Mutating an antibody Fv against an ArsR-type HTH protein

The surface covered by the binder is made of helices and adjoining loops, with a small hydrophobic patch bordered by glutamines and charged side chains. It belongs to the target, an HTH arsR-type domain-containing protein from Lactobacillaceae. All structures and outcomes here are computed, and none has been checked by experiment.

Target sequence: MSNSEMEPKQKAALDEFINDLDILNALADKHRQQIIILLGARLKQGMTVGDLTAQLDISQPAVSHHLKILRGVHIVDSLKNGLENNYFLTLDDTLERLERIVKLIRESNA

Starting Fv: VH: EVQLQQSGAELVKPGASVKLSCTSSGFTYTFSYSQWVKQRPEEGLEWIGRINYDFGGVKYDPKFQGKATITVDTSSNTAYLQLNSLTSEDTALYYCTRSSLASPRGMDYWGQGTLVTVSA VL: DIQMTQSPASLSASVGETVTITCRASGNIKNFISWFQQKQGKSPQLLVYSDGNLRDGVPSRFSGSGSGTQYSLKINSLQPEDFGTYYCQHYYKPRSTFGGGTKLEIK

Modelled complex:
């Protein structure tokens, strides 16, 4: 049956939440949170996979896996610097989407 | 504000063990390293080792493997340094440290030090 | 593991002078280096951390520089409170080490 009985603001909030589940999943892992903190401490310089691995207690393949997830949701990006990729935070779009979720939820309760 | 409070001075006999504590307060983040530093009288700083406060991963300087054991109790925000088979070479001041968000593996915060004296 | 060779071991200088303390790492530490000041009878205090960043509250007369294996702490226009012992420390690899220290004494 249709969702016509749900209030429009509630439906908009739920739709935005569903559309951003990959962002929420990417942020929920403690190792990915530590990667974000490390990159946040080096915003201008960035870090390679090797640099991140040297700072963490997990394997380089695990760090690469986490970076792939973070890149997939545009929380990080990379630029080639010589033979290595240099990773850095790219949070602007992600932050706007999270703010939109909060705004829609607040408006649905007004 | 972050503060590190270390346990009191220890006077111990050769061959004994001692367990030092370092309680931190004012931390609002989950990613942090706790590290221990030795300083003998009139001498420089020696890095003993560190533990990842959240995951428990430990690394020691090779000179301290078998001598030192670093642990944490996250429920009480307390790090511990146990020293085994004490000798006169272990007479020193022992500092604990913790990192900050600005320097995630740094030594931003230092305790006041705990003096361990090993005397026959 | 990476070793830090700090020089000089001791240094005499007058108030108002500029001094430089150096640390050489046995391998690339990618600017993951900190500098500490220790005054007699006190805990060490962080001055400069990675990439030459000054800790909040540290006077701007302190500066850290370097890359690769060569790093320096520069203190411009020495003040009476700057005398004490200085240490470098790398934290690039899973294990960390300190330099041997530099005792800065008033001439």
């Amino acid at each position: 049956m249709s969702n016509s009985e749900m209030e429009p603001k509630q439906k908009a909030a739920l739709d935005e939440f569903i559309n951003d589940l990959d962002i929420l999943n990417a942020l929920a892992d403690k190792h990915r949170q530590q990667i974000i903190i490390l990159l946040g401490a080096r915003l201008k310089q960035g870090m390679t996979v090797g640099d991140l691995t040297a700072q963490l207690d997990i394997s380089q393949p695990a760090v690469s896996h986490h970076l792939k997830i973070l890149r997939g949701v545009h929380i990080v990006d990379s630029l080639k610097n010589g033979l290595e990729n240099n990773y850095f935070l790219t949070l602007d779009d992600t932050l706007e989407r999270l703010e939109r979720i909060v705004k829609l939820i607040r408006e649905s309760n007004a | 504000e972050v503060q590190l409070q270390q346990s009191g001075a220890e006077l111990v006999k050769p061959g004994a063990s001692v367990k030092l504590s370092c309680t931190s307060s004012g931390f609002t983040y989950t990613f942090s390293y706790s590290q221990w530093v030795k300083q003998r009288p009139e001498e420089g700083l020696e890095w003993i080792g560190r533990i990842n406060y959240d995951f428990g991963g430990v690394k020691y300087d090779p000179k301290f493997q078998g001598k030192a054991t670093i642990t944490v109790d996250t429920s009480s925000n307390t790090a511990y340094l146990q020293l085994n088979s004490l000798t006169s070479e272990d007479t020193a001041l022992y500092y604990c440290t913790r990192s900050s968000l600005a320097s995630p593996r740094g030594m931003d915060y230092w305790g006041q030090g705990t003096l361990v004296t090993v005397s026959a | 593991d990476i070793q830090m060779t700090q020089s000089p071991a001791s240094l005499s200088a007058s108030v108002g002078e500029t001094v430089t303390i150096t640390c050489r790492a046995s391998g690339n530490i990618k600017n993951f280096i900190s500098w500490f000041q220790q005054k007699q009878g006190k805990s060490p205090q962080l001055l400069v951390y990675s990439d030459g960043n000054l800790r909040d509250g540290v006077p701007s007369r302190f500066s850290g520089s370097g890359s690769g294996t060569q790093y320096s702490l520069k203190i411009n226009s020495l003040q009476p409170e700057d005398f004490g012992t200085y240490y470098c420390q790398h934290y690039y690899k899973p294990r960390s080490t300190f330099g041997g220290g530099t005792k800065l004494e008033i001439k």

Binder residues carry HC or LC for heavy or light chain, numbered sequentially along each chain shown; residues without a chain label are the target's. Each candidate is built on the best design so far, the parent, and compared with it.

Candidate 1. HC F55S replaces a CDR-H2 ring lying against K30, H31 and Q34. Predicted binding strength is lower than for the parent. No reliable pose emerges, but serine is probably too small to cover what the ring covers here.

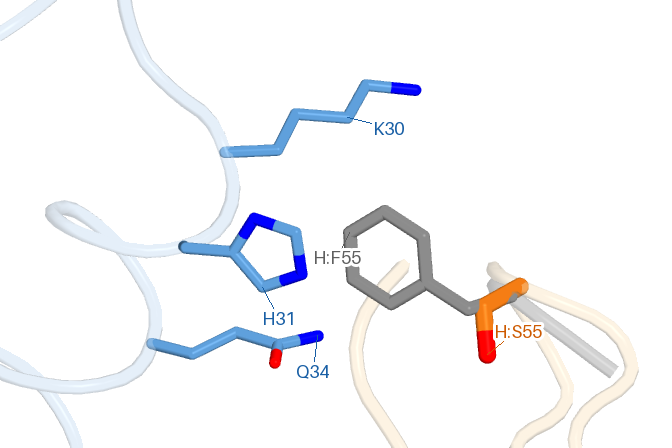
HC F55S laid onto the parent's pose near K30, H31 and Q34, with the old side chain gray, the new one orange and target residues blue. These views use one predicted model apiece and draw its polar contacts as dashes; a bond that most other predictions lack is treated as absent in the text.

Candidate 2. The mutations are HC Y33R, HC D54G and LC K30S. HC Y33 hydrogen-bonds to the Q55 backbone, HC D54 grazes Q34, and LC K30 pairs with target D51 while its backbone bonds to R42. The variant is expected to fall far short of the parent in binding. Its placement is uncertain, and the lost salt bridge is only one possible cause.

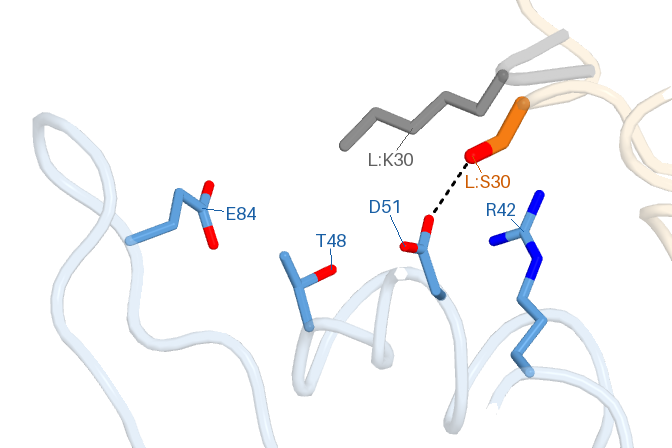
LC K30S with target R42, T48, D51 and E84.

Candidate 3. HC L101T, HC R105Q and LC Y92F go in together. HC L101 touches I37, HC R105 bonds to the A54 backbone and meets Q55, and LC Y92 hydrogen-bonds to target D51 and Q55 while resting on A54. The modelled hold is much looser. No trustworthy pose is found, though phenylalanine lacks a hydroxyl to offer target D51.

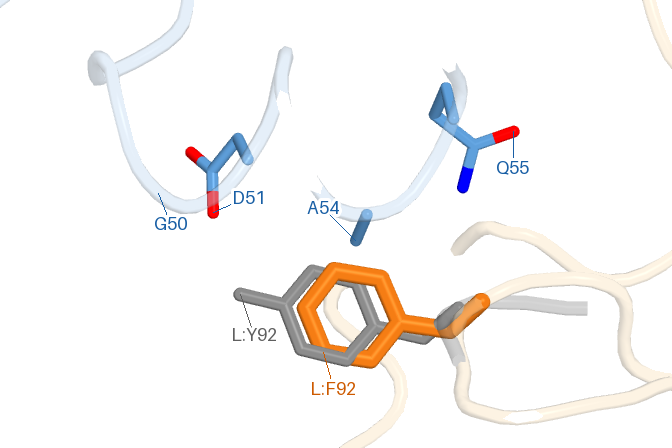
LC Y92F with target G50, D51, A54 and Q55.

Candidate 4. This combines HC F31Y, HC G57S and HC P104L. HC F31 rests on Q34 and I37, HC G57 skims D57, and HC P104 covers I37, L38 and A41. Predicted binding is stronger, making this the new parent. HC Y31 adds a hydrogen bond to Q33, HC S57 bonds to D57, and HC L104 sits on L38 and A41. HC L101 shifts from I37 to Q34 and L38. The added hydroxyls plausibly help, but no mutation can be credited alone.

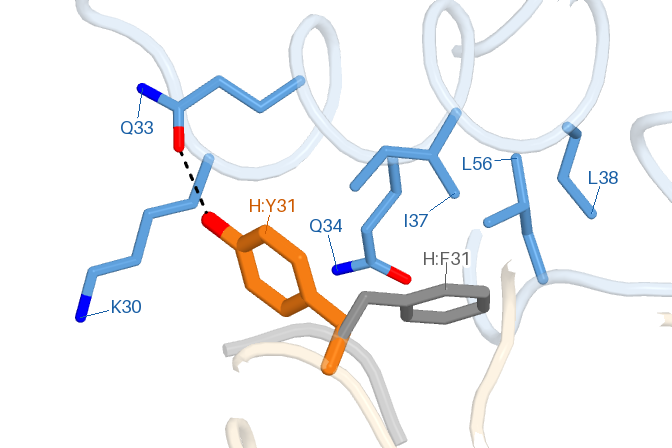
HC F31Y with target K30, Q33, Q34, I37, L38 and L56.

Candidate 5. HC Y33N, LC D51W and LC Y91L alter, in order, a hydrogen-bond partner of the Q55 backbone, an acid bonded to R42 and Q45, and a residue whose backbone bonds to Q55. The variant is expected to bind less well than the parent. HC N33 has no lasting contact, LC W51 merely leans on R42, and LC L91 keeps the backbone bond. The missing polar bonds may explain the decline.

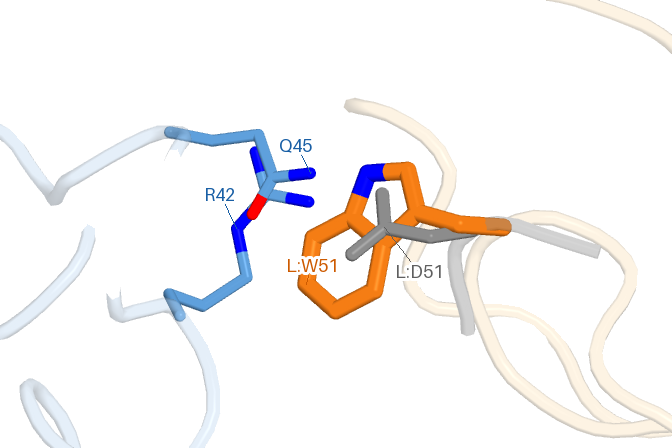
LC D51W with target R42 and Q45.

Candidate 6. LC D51N alone neutralizes the CDR-L2 acid that pairs with R42 and hydrogen-bonds to Q45. The predicted hold is looser. Asparagine keeps neither interaction despite its similar shape, suggesting that the negative charge is what suits this site.

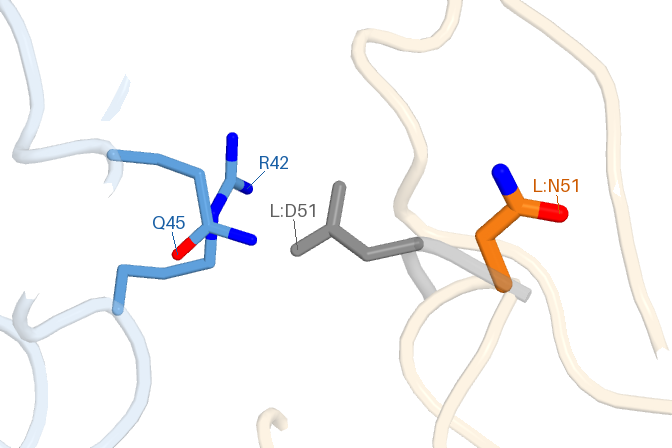
LC D51N with target R42 and Q45.

Candidate 7. The mutations are HC A102S, HC L104P and LC D51S. HC A102 brushes I37 and A41, HC L104 covers L38 and A41, and LC D51 engages R42 and Q45. Computed binding strength is far below the parent's. The pose is unresolved; losing the acid again probably contributes, though the other mutations may too.

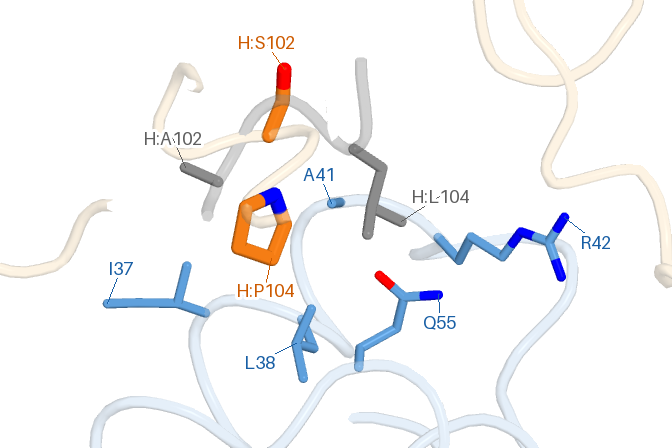
HC L104P and HC A102S laid onto the parent's pose near I37, L38, A41, R42 and Q55.

Candidate 8. LC Y91N changes a CDR-L3 residue that bonds to Q55 through its backbone. The variant is expected to surpass the parent in binding, and replaces it. The backbone bond survives, HC R105 gains a hydrogen bond to Q55, HC L101 regains I37, and HC F55 touches Q34 again. The benefit looks indirect, perhaps because a small polar side chain lets neighbouring loops settle.

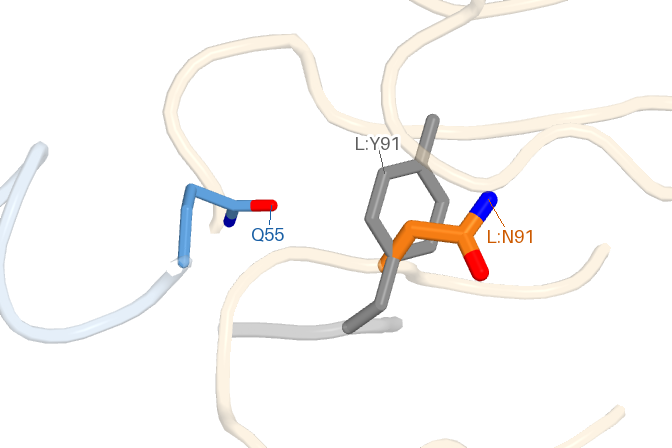
LC Y91N with target Q55.

Candidate 9. HC Y31Q, HC L101Y and LC-adjacent CDR-H3 mutation HC L104F come together. HC Y31 spans K30, Q33, Q34 and I37, HC L101 meets Q34, I37 and L38, and HC L104 touches A41 and R42. The modelled hold is looser. HC F104 adds L38, but HC Q31 only grazes the helix, HC Y101 keeps just Q34, and HC R105 loses its bond to Q55. Poorer coverage of I37 is a possible cause.

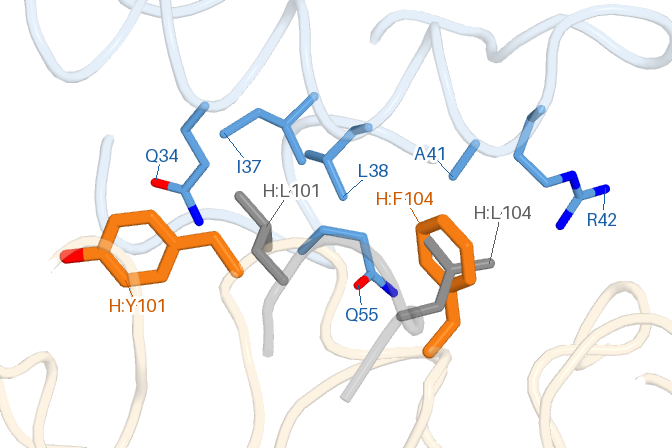
HC L104F and HC L101Y with target Q34, I37, L38, A41, R42 and Q55.

Candidate 10. HC R50E reverses the charge of a CDR-H2 residue salt-bridged to D57. Predicted binding seems about level with the parent, which is kept. The glutamate makes no persistent contact, so the bridge apparently adds little, as is common for ion pairs exposed to water.

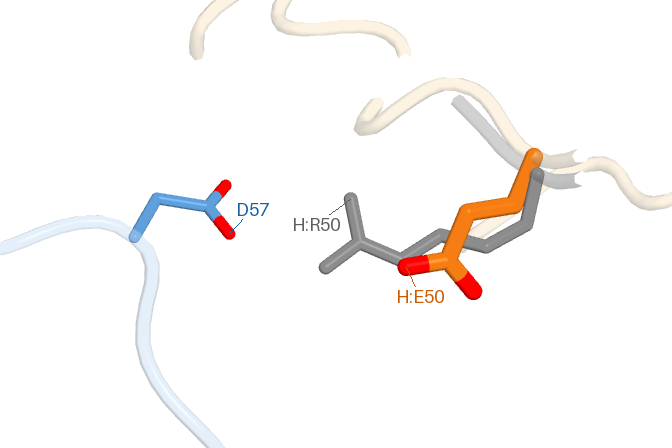
HC R50E with target D57.

Candidate 11. HC L104R puts a charge in place of the leucine against A41 and R42. The variant is expected to fall well below the parent in binding. Arginine bonds to the A41 backbone but sits close to R42, and the bonds from HC R105 to Q55 and LC D51 to Q45 disappear. Repulsion between the arginines likely outweighs the new bond.

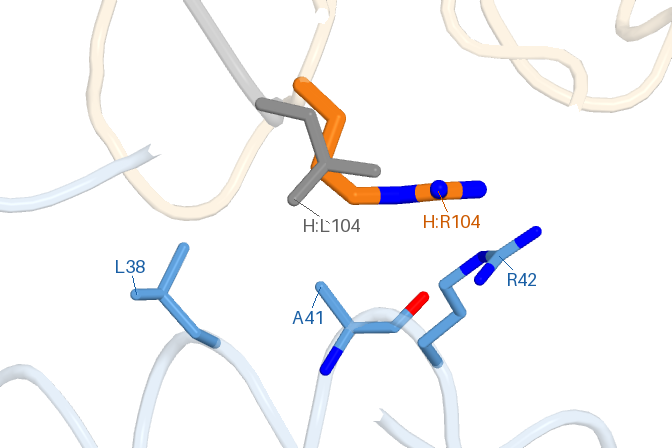
HC L104R with target L38, A41 and R42.

Candidate 12. LC Y92R replaces the tyrosine that lies over target D51 and A54, hydrogen-bonding to the former and, through its backbone, to Q55. The predicted hold is looser. Arginine forms a salt bridge with target D51 but gives up A54 and the Q55 bond. Charge pairing apparently cannot replace the ring's fit.

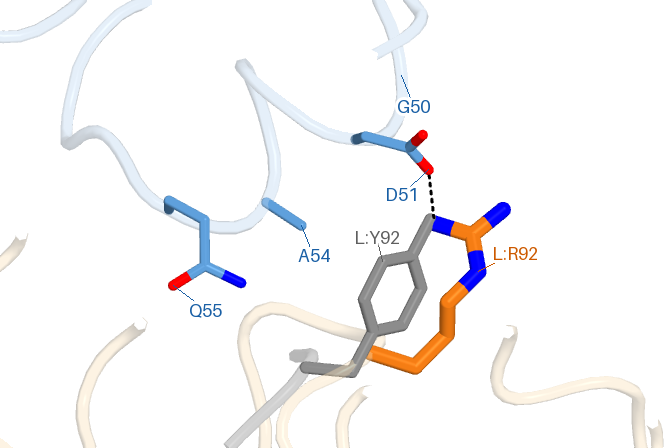
LC Y92R with target G50, D51, A54 and Q55.

Candidate 13. The mutations are HC N52S, HC F55S and LC R95P. HC N52 skims Q34 and D57, HC F55 lies against K30, H31 and Q34, and LC R95 has no stable contact. Computed binding is stronger, so all three carry forward in a new parent. None of the new residues holds the target; HC R105 gains a bond to the Q55 backbone, and the HC R50 salt bridge lapses. These contacts do not readily explain the gain. HC F55S alone was unfavorable in candidate 1, so its effect may depend on its surroundings.

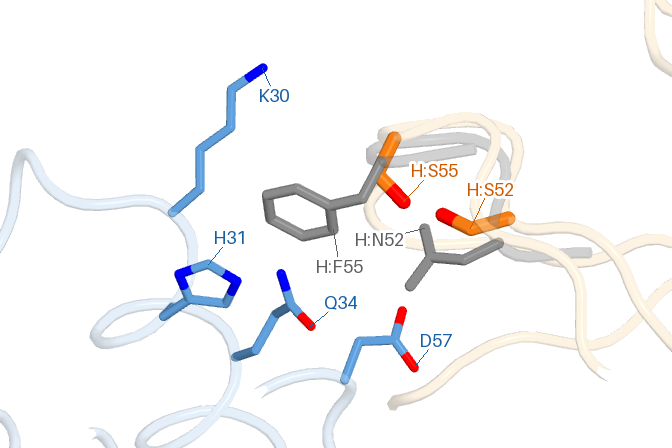
HC F55S and HC N52S with target K30, H31, Q34 and D57.

Candidate 14. HC L104T, LC N91G and LC Y92P replace the leucine on A41 and R42 and both CDR-L3 residues whose backbones bond to Q55. The variant is expected to bind far more weakly than the parent. HC T104 makes only glancing contact, LC G91 disengages, and LC P92 touches Q55 without bonding. New hydrogen bonds from HC Y33 and HC S55 apparently cannot offset these losses.

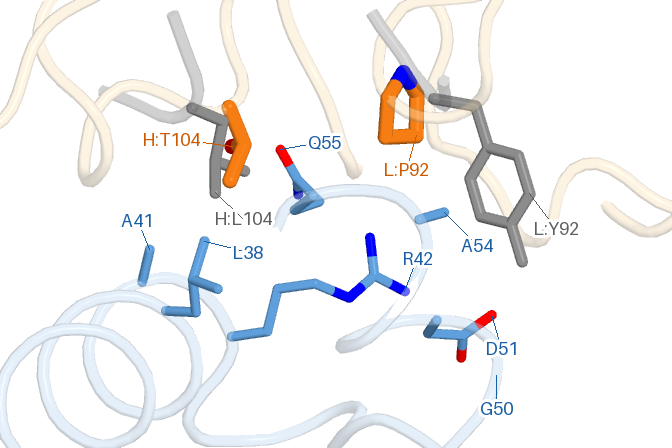
LC Y92P and HC L104T with target L38, A41, R42, G50, D51, A54 and Q55.

Candidate 15. HC R50M replaces an arginine that now only brushes D57. The modelled hold is essentially unchanged, and the parent stays. Methionine makes no lasting contact, and HC R105 loses its bond to the Q55 backbone. Again, HC position 50 seems to matter little.

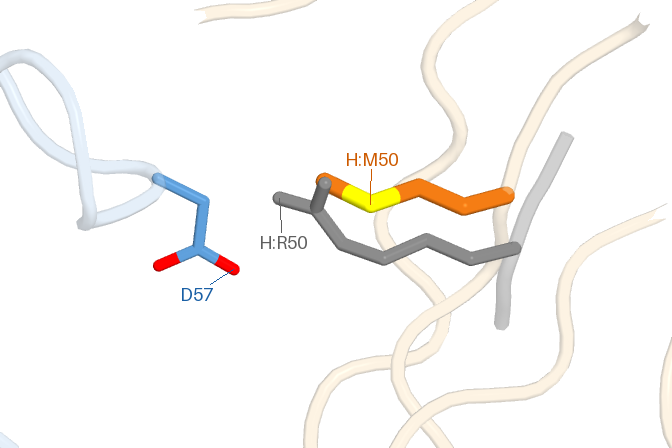
HC R50M with target D57.

Candidate 16. This combines HC D54S, HC L101G and LC N91V. HC D54 grazes K30, HC L101 covers Q34, I37 and L38, and LC N91 bonds to Q55 through its backbone. Predicted binding is much weaker than the parent's. LC V91 keeps that bond, but HC S54 and HC G101 are out of contact, HC L104 slides off A41, and HC S57 loses its bond to D57. Stripping the leucine from the hydrophobic patch is a plausible contributor.

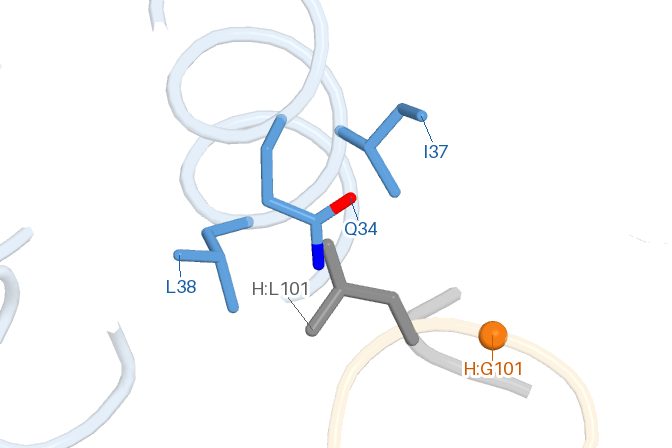
HC L101G with target Q34, I37 and L38.

Candidate 17. LC F32W enlarges the CDR-L1 ring that rests against R42 and Q55. The variant is expected to trail the parent in binding by a wide margin. Tryptophan keeps both contacts and adds M47, while HC L104 loses R42. Crowding is possible, but the contacts do not explain so large a drop.

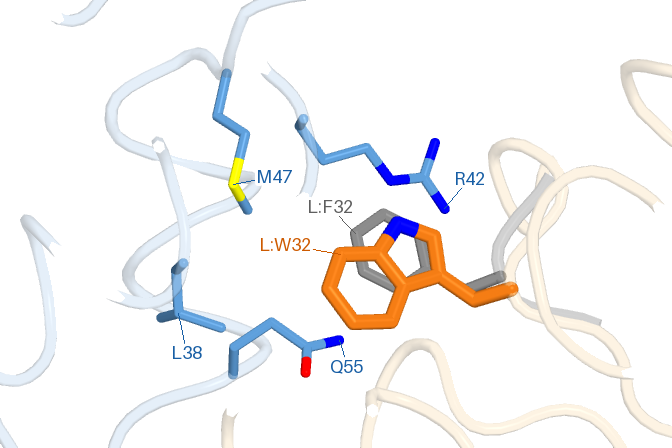
LC F32W with target L38, R42, M47 and Q55.

Candidate 18. The mutations are HC Y31L, LC Y92S and LC P94F. HC Y31 spans K30, Q33, Q34 and I37, LC Y92 engages target D51, A54 and Q55, and LC P94 skims A54. The predicted hold is far looser. HC L31 loses contact, and LC S92 and LC F94 only brush A54. Removing both tyrosines probably costs too much packing and hydrogen bonding.

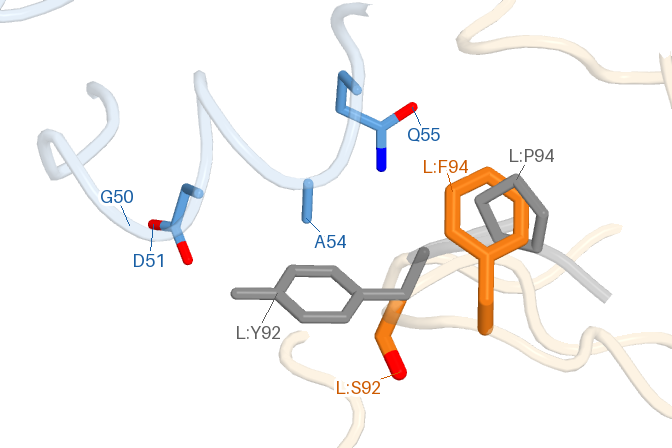
LC Y92S and LC P94F with target G50, D51, A54 and Q55.

The best design is candidate 13, carrying HC F31Y, N52S, F55S, G57S and P104L with LC Y91N and R95P. Its interface is modelled with confidence, and it is predicted to bind far better than the starting Fv.

Final Fv: VH: EVQLQQSGAELVKPGASVKLSCTSSGFTYTYSYSQWVKQRPEEGLEWIGRISYDSGSVKYDPKFQGKATITVDTSSNTAYLQLNSLTSEDTALYYCTRSSLASLRGMDYWGQGTLVTVSA VL: DIQMTQSPASLSASVGETVTITCRASGNIKNFISWFQQKQGKSPQLLVYSDGNLRDGVPSRFSGSGSGTQYSLKINSLQPEDFGTYYCQHNYKPPSTFGGGTKLEIK

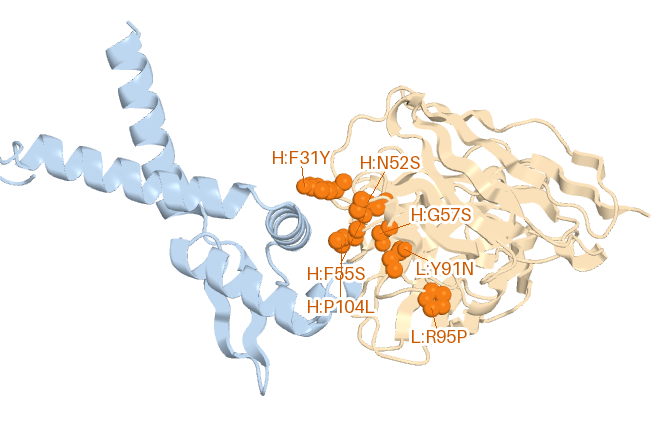
The whole final complex, with the target pale blue, the binder pale orange and side chains that differ from the start as orange spheres.

On the helical stretch from Q33 to A41, the predictions favor tyrosine at HC 31 and leucines at HC 101 and 104, combining hydrophobic cover with a hydrogen bond to Q33. Serine at HC 57 supplies a bond to D57. These preferences come mostly from combined mutations, so they are less certain individually.

Single mutations give firmer guidance: an acid at LC 51 facing R42, phenylalanine at LC 32, asparagine rather than tyrosine at LC 91, and tyrosine at LC 92 over target D51 and A54. The favored design also pairs LC K30 with target D51 and surrounds Q55 with hydrogen bonds from HC R105 and the backbones of LC 91 and 92. HC 50 tolerates both acidic and neutral replacements. The predictions argue against a positive charge at HC 104 beside R42, a larger ring at LC 32, neutralizing LC D51, and trading the LC Y92 ring for a salt bridge.